The target is a Sel1 repeat family protein from Thalassiosira oceanica.

Target sequence: MAKAFRHFEEAAMSGHVPARYKLGYMECEAGNYDLALQHWMIAAKMGEENSLNLVKSLFVAGLATKADYAAALRGYQSAIEEMSSPDRDKAENIGS

Starting nanobody: QVQLQESGGGLVQAGGSLRLSCAASGSIDSFKILGWYRQAPGKQRELVAVIIEDFILYADSVKGRFTISRDNAKNTVYLQMDSLRPEDTAVYYCNAADGDENFTRYWGQGTQVTVSS

In silico complex, binder last:
Amino acid sequence: MAKAFRHFEEAAMSGHVPARYKLGYMECEAGNYDLALQHWMIAAKMGEENSLNLVKSLFVAGLATKADYAAALRGYQSAIEEMSSPDRDKAENIGS
Amino acid sequence: QVQLQESGGGLVQAGGSLRLSCAASGSIDSFKILGWYRQAPGKQRELVAVIIEDFILYADSVKGRFTISRDNAKNTVYLQMDSLRPEDTAVYYCNAADGDENFTRYWGQGTQVTVSS
Repeated sequence: MAKAFRHFEEAAMSGHVPARYKLGYMECEAGNYDLALQHWMIAAKMGEENSLNLVKSLFVAGLATKADYAAALRGYQSAIEEMSSPDRDKAENIGS
Repeated sequence: QVQLQESGGGLVQAGGSLRLSCAASGSIDSFKILGWYRQAPGKQRELVAVIIEDFILYADSVKGRFTISRDNAKNTVYLQMDSLRPEDTAVYYCNAADGDENFTRYWGQGTQVTVSS
């Protein structure tokens, strides 16, 4: 038990996206739903699909707003587009 | 289409307990969201408790008093309500939403809970 908590804390302090998802889980278990949502929104905006799906589920359940989900979705899509769009950099270099 | 049927409502004195059951006509294994909501007269429906995948969340007003659970083998969701208060008086609705693209939602018809002073 103590080793698992220390491991998650260490990973979260390093900024790993999967660790941030787990921080949201820990806050949720503690009843801190606003903090949990914040962690999952951040992870979703960094391109973590499980966190985006969770924000959507919270919206459907009435625990997140439509604006929360829309912001998470916009951030997710931007992150995915940036990661999967190397041709954009090539187009800028080539010019007209 | 899945049908949901609540039972276990009734009249109880403050401080008492009730257990609500929500029987589904089909498997609940695939539902991403299973929950209980309530609506008091003249008020909007509000969340009471919800299971989202592996997470359980409660409204602040019921934390420590209510417990949601599920039995997949019986396709049933439960709400154990302890330390009941008059402000818990409402119609309680079972809700399920699957995890498909549209998050199709299913509602029961409701069961009345009345908590007397």

All structures and binding effects here are computed, not measured, and could be mistaken.

The first design makes Arg105Lys in the binder's CDR3 (numbering runs sequentially along each chain). Arg105 hydrogen-bonds to the backbone of target Val60. With Arg105Lys, the binder's predicted hold on the target loosens, so the starting nanobody remains the parent. The complex cannot be placed reliably. Lysine keeps the charge but is shorter and may miss that backbone, though this doesn't show that the bond is essential.

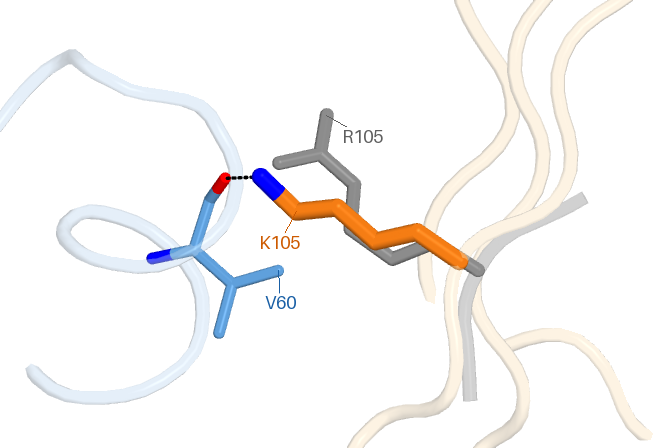
Arg105Lys beside target Val60, with the old side chain in gray, the new one in orange and the target in blue. Throughout, dashed lines are the polar contacts of just the one model drawn; some don't hold up in repeat predictions, and the text doesn't count them.

Phe103Leu changes a CDR3 ring that rests against target Lys56 and Val60. Introducing it is expected to leave binding about intact, and the parent stays. Leucine touches the same residues, so a smaller greasy side chain seems enough to cover valine and the hydrocarbon stem of lysine.

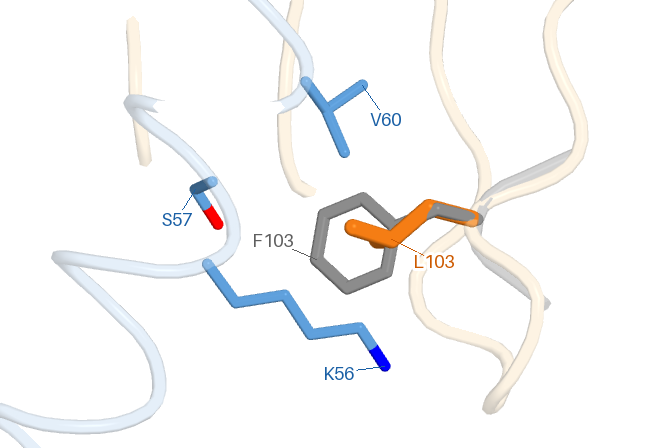
Phe103Leu with target Lys56, Ser57 and Val60.

Next, Phe103Tyr alters the same ring, together with Lys32Glu in CDR1, where the lysine only grazes target Asn53 and Ser57. With the parent as the baseline, the pair sharply lowers predicted affinity and is dropped. No dependable pose emerges. The charge reversal, the added hydroxyl or both could be responsible.

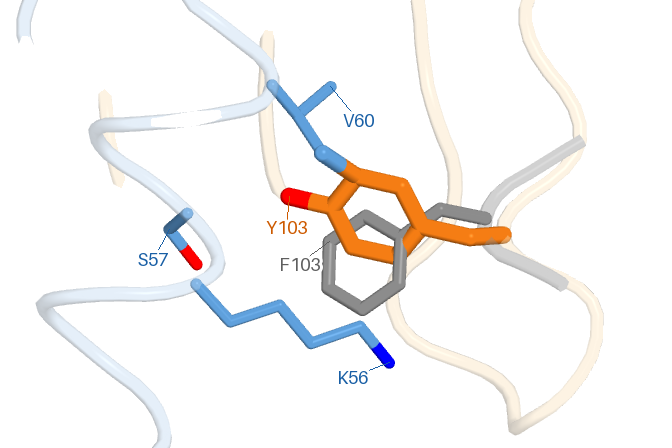
Phe103Tyr with target Lys56, Ser57 and Val60.

Phe55Val shrinks a CDR2 side chain that lies against target Tyr25, Cys28, Trp40 and Leu54. With it, the modelled hold is essentially unchanged, and the parent is kept. Valine retains only Tyr25 and Trp40, while binder Leu57 picks up target Leu58. That neighboring contact may offset the loss, and a ring at 55 looks optional.

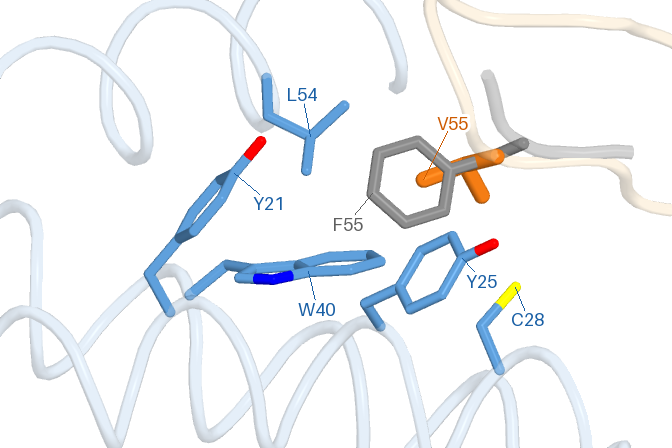
Phe55Val among target Tyr21, Tyr25, Cys28, Trp40 and Leu54.

In CDR1, Ile33Phe replaces a residue nestled against Ser57 and Val60 on a target helix. Introducing it is predicted to lower binding greatly, so it is discarded. The binder's position becomes uncertain. My guess is that the space against the helix suits a compact branched side chain and cannot take a rigid ring.

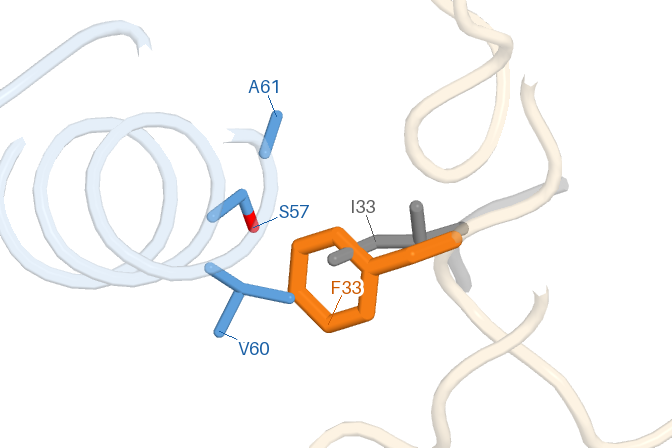
Ile33Phe with target Ser57, Val60 and Ala61.

Gly99Ile adds a side chain at a CDR3 position that has no consistent contact with the target. Relative to the parent, it raises computed affinity, and this design becomes the new parent. Ile99 lies against target Asn53, Lys56 and Ser57, and its backbone hydrogen-bonds to Lys56. The gain may come from covering more of the helix, or from restraining a loop that glycine leaves flexible.

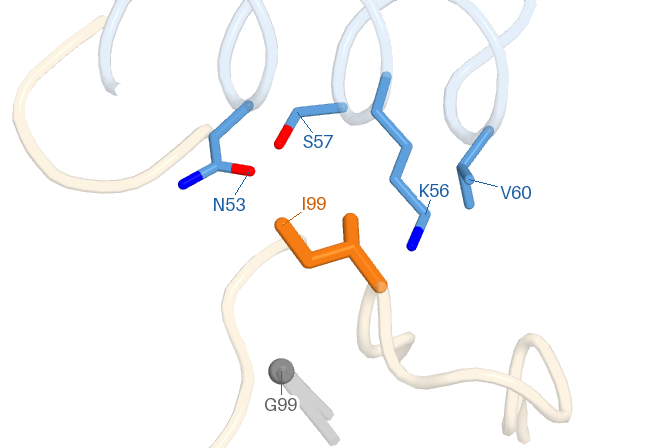
Gly99Ile with target Asn53, Lys56, Ser57 and Val60, the old binder overlaid on the new pose.

Next door, Asp100Ser removes a CDR3 charge that just brushes target Lys56. With this mutation, the predicted grip loosens, and Asp100 stays. Serine makes no lasting contact, although binder Arg105 now leans on target Val60. Opposite charges attract without touching closely, so the aspartate may be helping through its pull on Lys56.

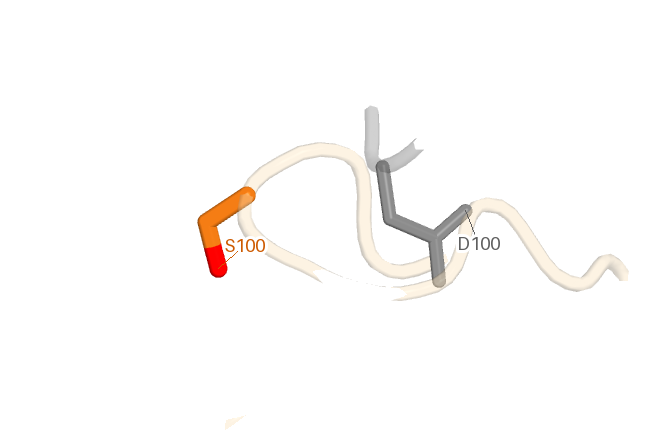
Asp100Ser with the old binder overlaid on the new pose and no target residue near enough to draw.

Ile33Asn and Arg105Phe come together, replacing the CDR1 contact with target Ser57 and Val60 and the CDR3 hydrogen bond to Val60's backbone. Introducing both is expected to cut binding steeply, and neither is kept. Asn33 touches target Ser57 and hydrogen-bonds to its side chain and backbone, while binder Phe105 and Ile99 settle against Val60. New hydrogen bonds must repay the cost of shedding water, and these may not make up for isoleucine's nonpolar contact, but the blame could also lie at 105.

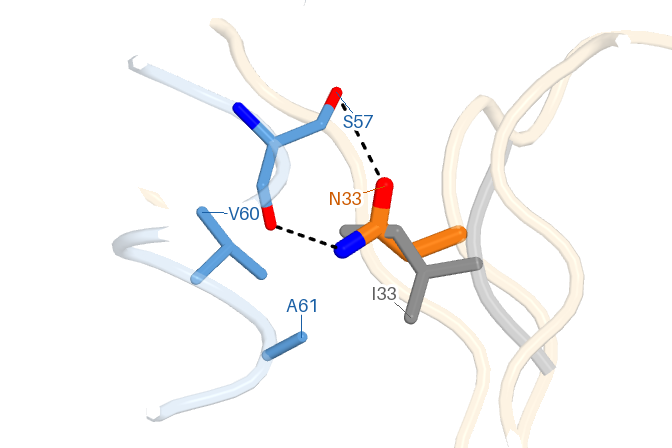
Ile33Asn with target Ser57, Val60 and Ala61.

Leu57Phe enlarges a CDR2 residue that touches target Cys28, Tyr33 and Leu63. Against the parent, it raises predicted affinity and is carried forward. Phenylalanine keeps those partners and also reaches target Trp40 and Leu58. Together they form a hydrophobic, partly aromatic patch, which a flat ring probably fills more completely than leucine does.

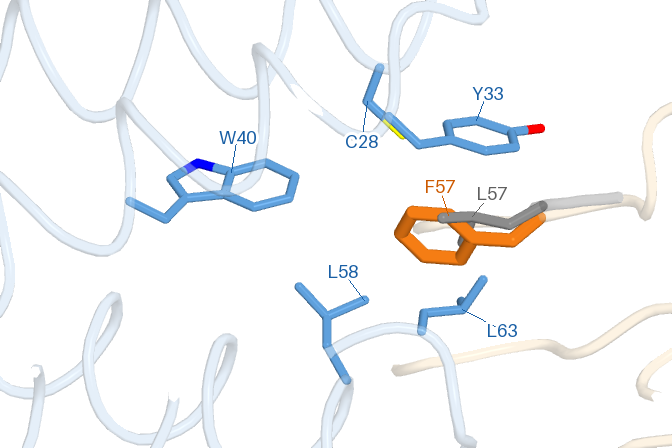
Leu57Phe among target Cys28, Tyr33, Trp40, Leu58 and Leu63.

Phe57Trp puts a bigger ring into that same patch. With it, the modelled hold weakens, so Phe57 stays. Tryptophan keeps only target Tyr33 and Leu63. Binder Asp54 gains target Tyr25, and binder Phe55 trades target Leu54 for Tyr33 and Leu58. Meanwhile binder Val50 leaves target Ala61, and binder Tyr58 loses its backbone hydrogen bond to Tyr33. The indole seems too bulky to fit without displacing CDR2.

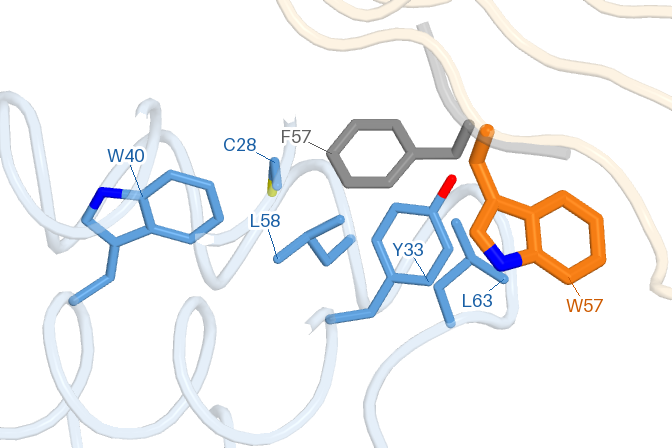
Phe57Trp among target Cys28, Tyr33, Trp40, Leu58 and Leu63.

The next design combines Tyr58Leu in CDR2 with Ile99Val in CDR3. Tyr58 bonds through its backbone to target Tyr33, and Ile99 contacts target Asn53, Lys56 and Ser57. Introducing the pair is predicted to lower binding substantially, and the parent stands.

Both positions keep their backbone hydrogen bonds, but Val99 now rests on target Ser57 and Val60. Binder Asp54 takes over target Tyr25 from Phe55, which gains target Tyr33 and Leu58. Target Ala61 loses both binder Val50 and the hydrogen bond from framework Tyr37. This suggests a shift across the interface that can't be assigned to either mutation alone.

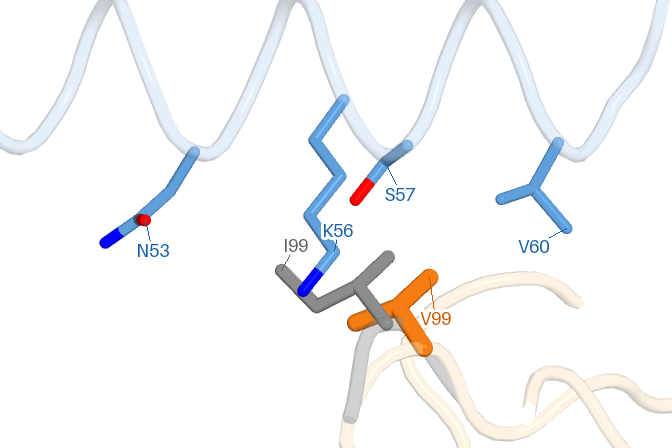
Ile99Val with target Asn53, Lys56, Ser57 and Val60.

Phe57Arg swaps the CDR2 ring that touches target Cys28, Tyr33, Trp40, Leu58 and Leu63 for a long, charged side chain. Compared with the parent, it lowers computed affinity and is set aside. Arginine holds only Tyr33 and Leu63. Binder Asp54 gains target Tyr25, but binder Val50 loses Ala61, and target Tyr33 loses its bond to binder Tyr58 and its contact with framework Lys63. A charge is probably costly to bury in so greasy a patch.

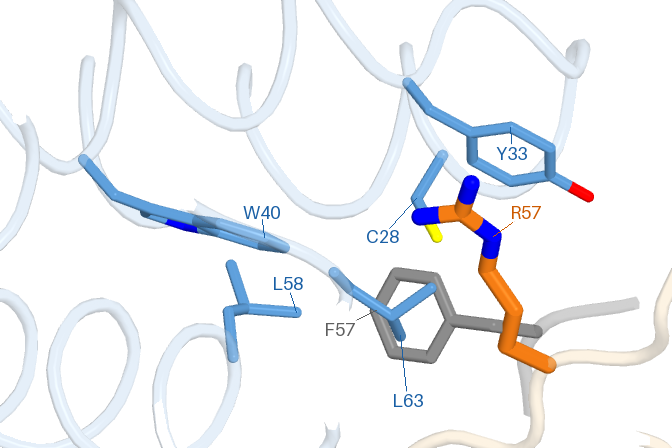
Phe57Arg among target Cys28, Tyr33, Trp40, Leu58 and Leu63.

Tyr58Phe and Ile99Glu revisit the binder residues that bond to target Tyr33 and cover target Asn53, Lys56 and Ser57, respectively. With both, the predicted hold is about unchanged, and the parent is retained. Phe58 keeps the backbone bond, which needs no hydroxyl. Glu99 has no stable contact, and binder Val50 loses target Ala61. The contacts don't explain why this costs so little. Attraction between glutamate and target Lys56 might compensate, or Phe58 might help.

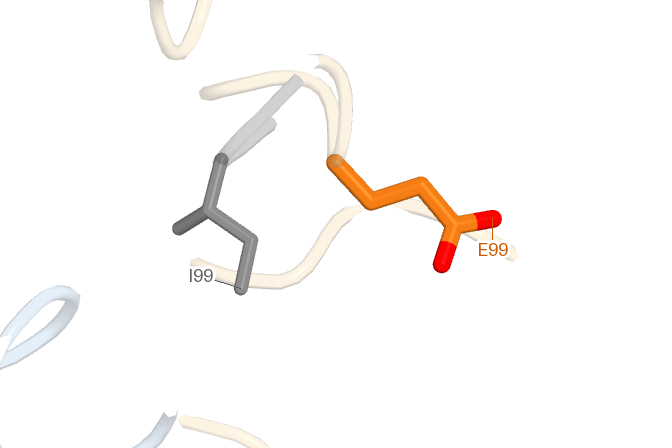
Ile99Glu with the old binder overlaid on the new pose and no target residue near enough to draw.

Phe55Leu in CDR2 is paired with Arg105Gln in CDR3. Phe55 sits against target Tyr25, Cys28, Trp40 and Leu54, while Arg105 bonds to the backbone of target Val60. Introducing them is expected to raise binding, and both enter the new parent.

Leu55 keeps all those partners except Leu54, Gln105 only skims Val60, and binder Asp54 gains a hydrogen bond to target Tyr25. The smaller leucine may give that bond room to form, though neither mutation is tested alone. Arginine's bond is dispensable in this setting, so its loss may not fully explain the earlier lysine result.

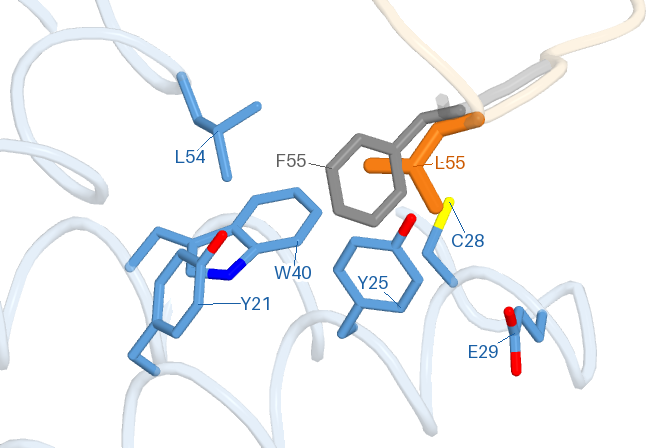
Phe55Leu among target Tyr21, Tyr25, Cys28, Glu29, Trp40 and Leu54.

Val50Trp and Leu55Met both alter CDR2, where Val50 touches target Ala61 and Leu55 touches target Tyr25, Cys28 and Trp40. With the parent as the baseline, they lower predicted affinity drastically and are dropped. The complex has no trustworthy arrangement. I suspect crowding by tryptophan, since 55 has accepted several hydrophobic shapes, but this design can't separate the two.

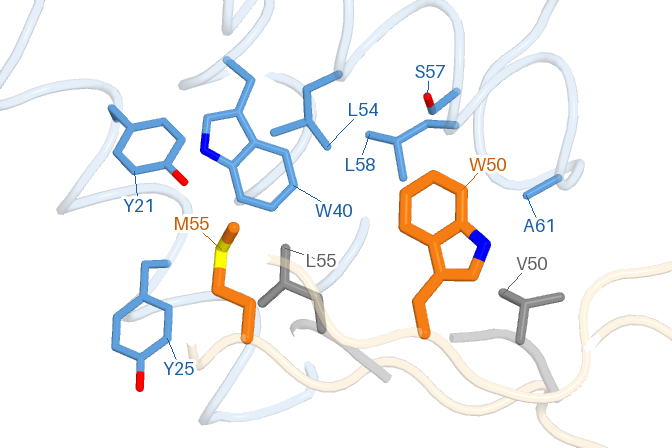
Val50Trp and Leu55Met with target Tyr21, Tyr25, Trp40, Leu54, Ser57, Leu58 and Ala61.

Phe103Leu returns on the current parent, where the CDR3 ring touches target Phe59 as well as Lys56 and Val60. With it, the computed hold again stays about level, and Phe103 remains. Leucine keeps only Lys56, which suggests that the ring's wider reach contributes little.

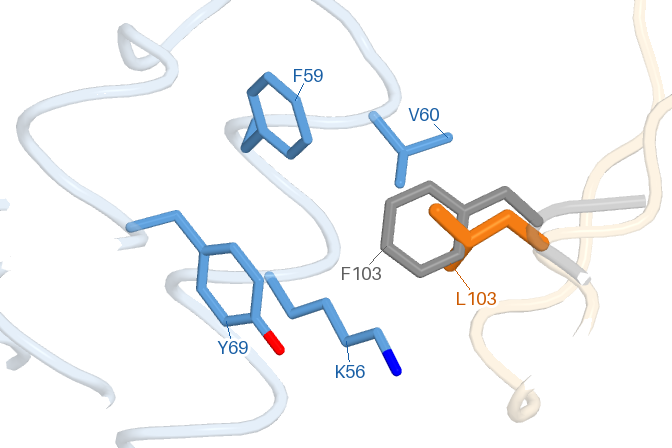
Phe103Leu with target Lys56, Phe59, Val60 and Tyr69.

Asp98Thr neutralizes a CDR3 residue that is only marginally in contact with target Val60. Introducing it is predicted to leave binding roughly intact, so the parent is unchanged. Threonine is just as peripheral, and this charge seems to matter less than the one at binder position 100.

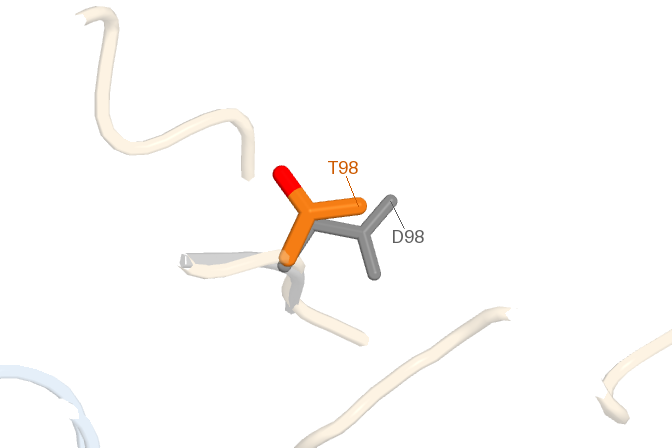
Asp98Thr, with no target residue near enough to draw.

Lys32Met in CDR1 comes with Ile52Leu in CDR2. Lys32 lightly touches target Ser57, and Ile52 fits against target Ser57 and Leu58. Relative to the parent, the pair greatly lowers modelled affinity and is discarded. Met32 finds no regular partner, while Leu52 keeps Ser57 but exchanges target Leu58 for Leu54. Moving the branch point may spoil a close fit. However, both designs that replace Lys32 fare badly, so the lysine could matter more than its contacts suggest.

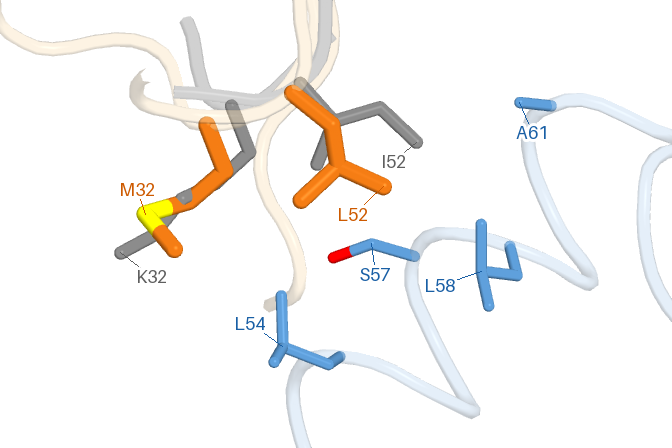
Ile52Leu and Lys32Met with target Leu54, Ser57, Leu58 and Ala61.

Phe57Trp is tried again, now with Leu55 nearby in CDR2 and the phenylalanine still touching target Cys28, Tyr33, Trp40, Leu58 and Leu63. With it, the predicted hold loosens markedly, and the parent stays. This time tryptophan loses only Trp40. That alone hardly explains so large a drop, but it fits the idea that the larger ring sits poorly here.

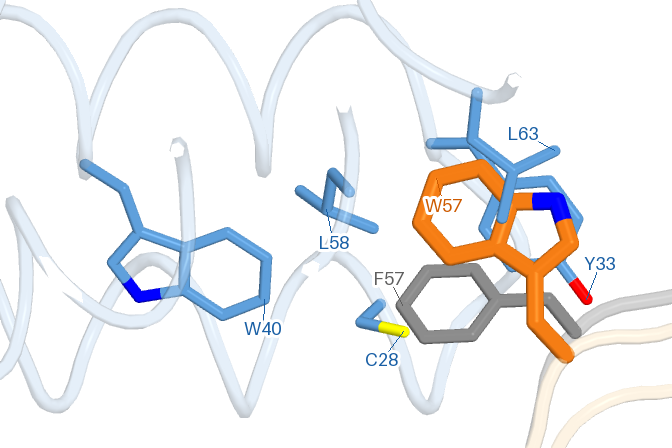
Phe57Trp among target Cys28, Tyr33, Trp40, Leu58 and Leu63.

The best design overall carries Phe55Leu, Leu57Phe, Gly99Ile and Arg105Gln. It is predicted to bind far better than the starting nanobody, with a confidently modelled interface.

Final sequence: QVQLQESGGGLVQAGGSLRLSCAASGSIDSFKILGWYRQAPGKQRELVAVIIEDLIFYADSVKGRFTISRDNAKNTVYLQMDSLRPEDTAVYYCNAADIDENFTQYWGQGTQVTVSS

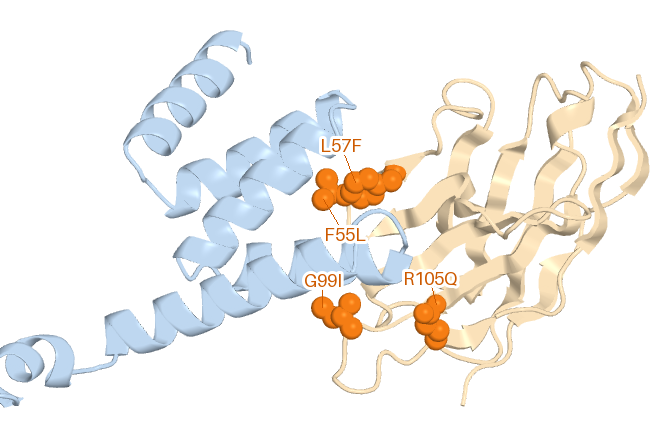
The whole final complex, with the target in pale blue, the binder in pale orange and the side chains that differ from the start as orange spheres.

For this target, the predictions favor well-sized hydrophobic side chains against a mostly helical surface. The clearest preference is phenylalanine at binder position 57, in the patch formed by target Cys28, Tyr33, Trp40, Leu58 and Leu63. Leucine covers less of it, and tryptophan and arginine both fare worse. Binder position 55 accepts smaller nonpolar residues against target Tyr25 and Trp40, with the best design using leucine next to an Asp54 that hydrogen-bonds to Tyr25.

Along the target helix from Asn53 to Ala61, the predictions favor keeping the binder's compact, branched Ile33, Val50 and Ile52, although only 33 is changed on its own. Isoleucine beats glycine at 99, but glutamate is tolerated there alongside Tyr58Phe. Position 103 takes phenylalanine or leucine, 98 takes aspartate or threonine, and 105 can be glutamine, at least together with Leu55.

It also looks sensible to preserve the hydrogen bonds from binder Tyr37 to target Ala61's backbone and from the backbone of binder Tyr58 to target Tyr33. Keep the binder's Asp100 near target Lys56 and, more tentatively, its Lys32. The main things to avoid are a ring at 33, extra bulk or positive charge at 57, and probably a large side chain at 50.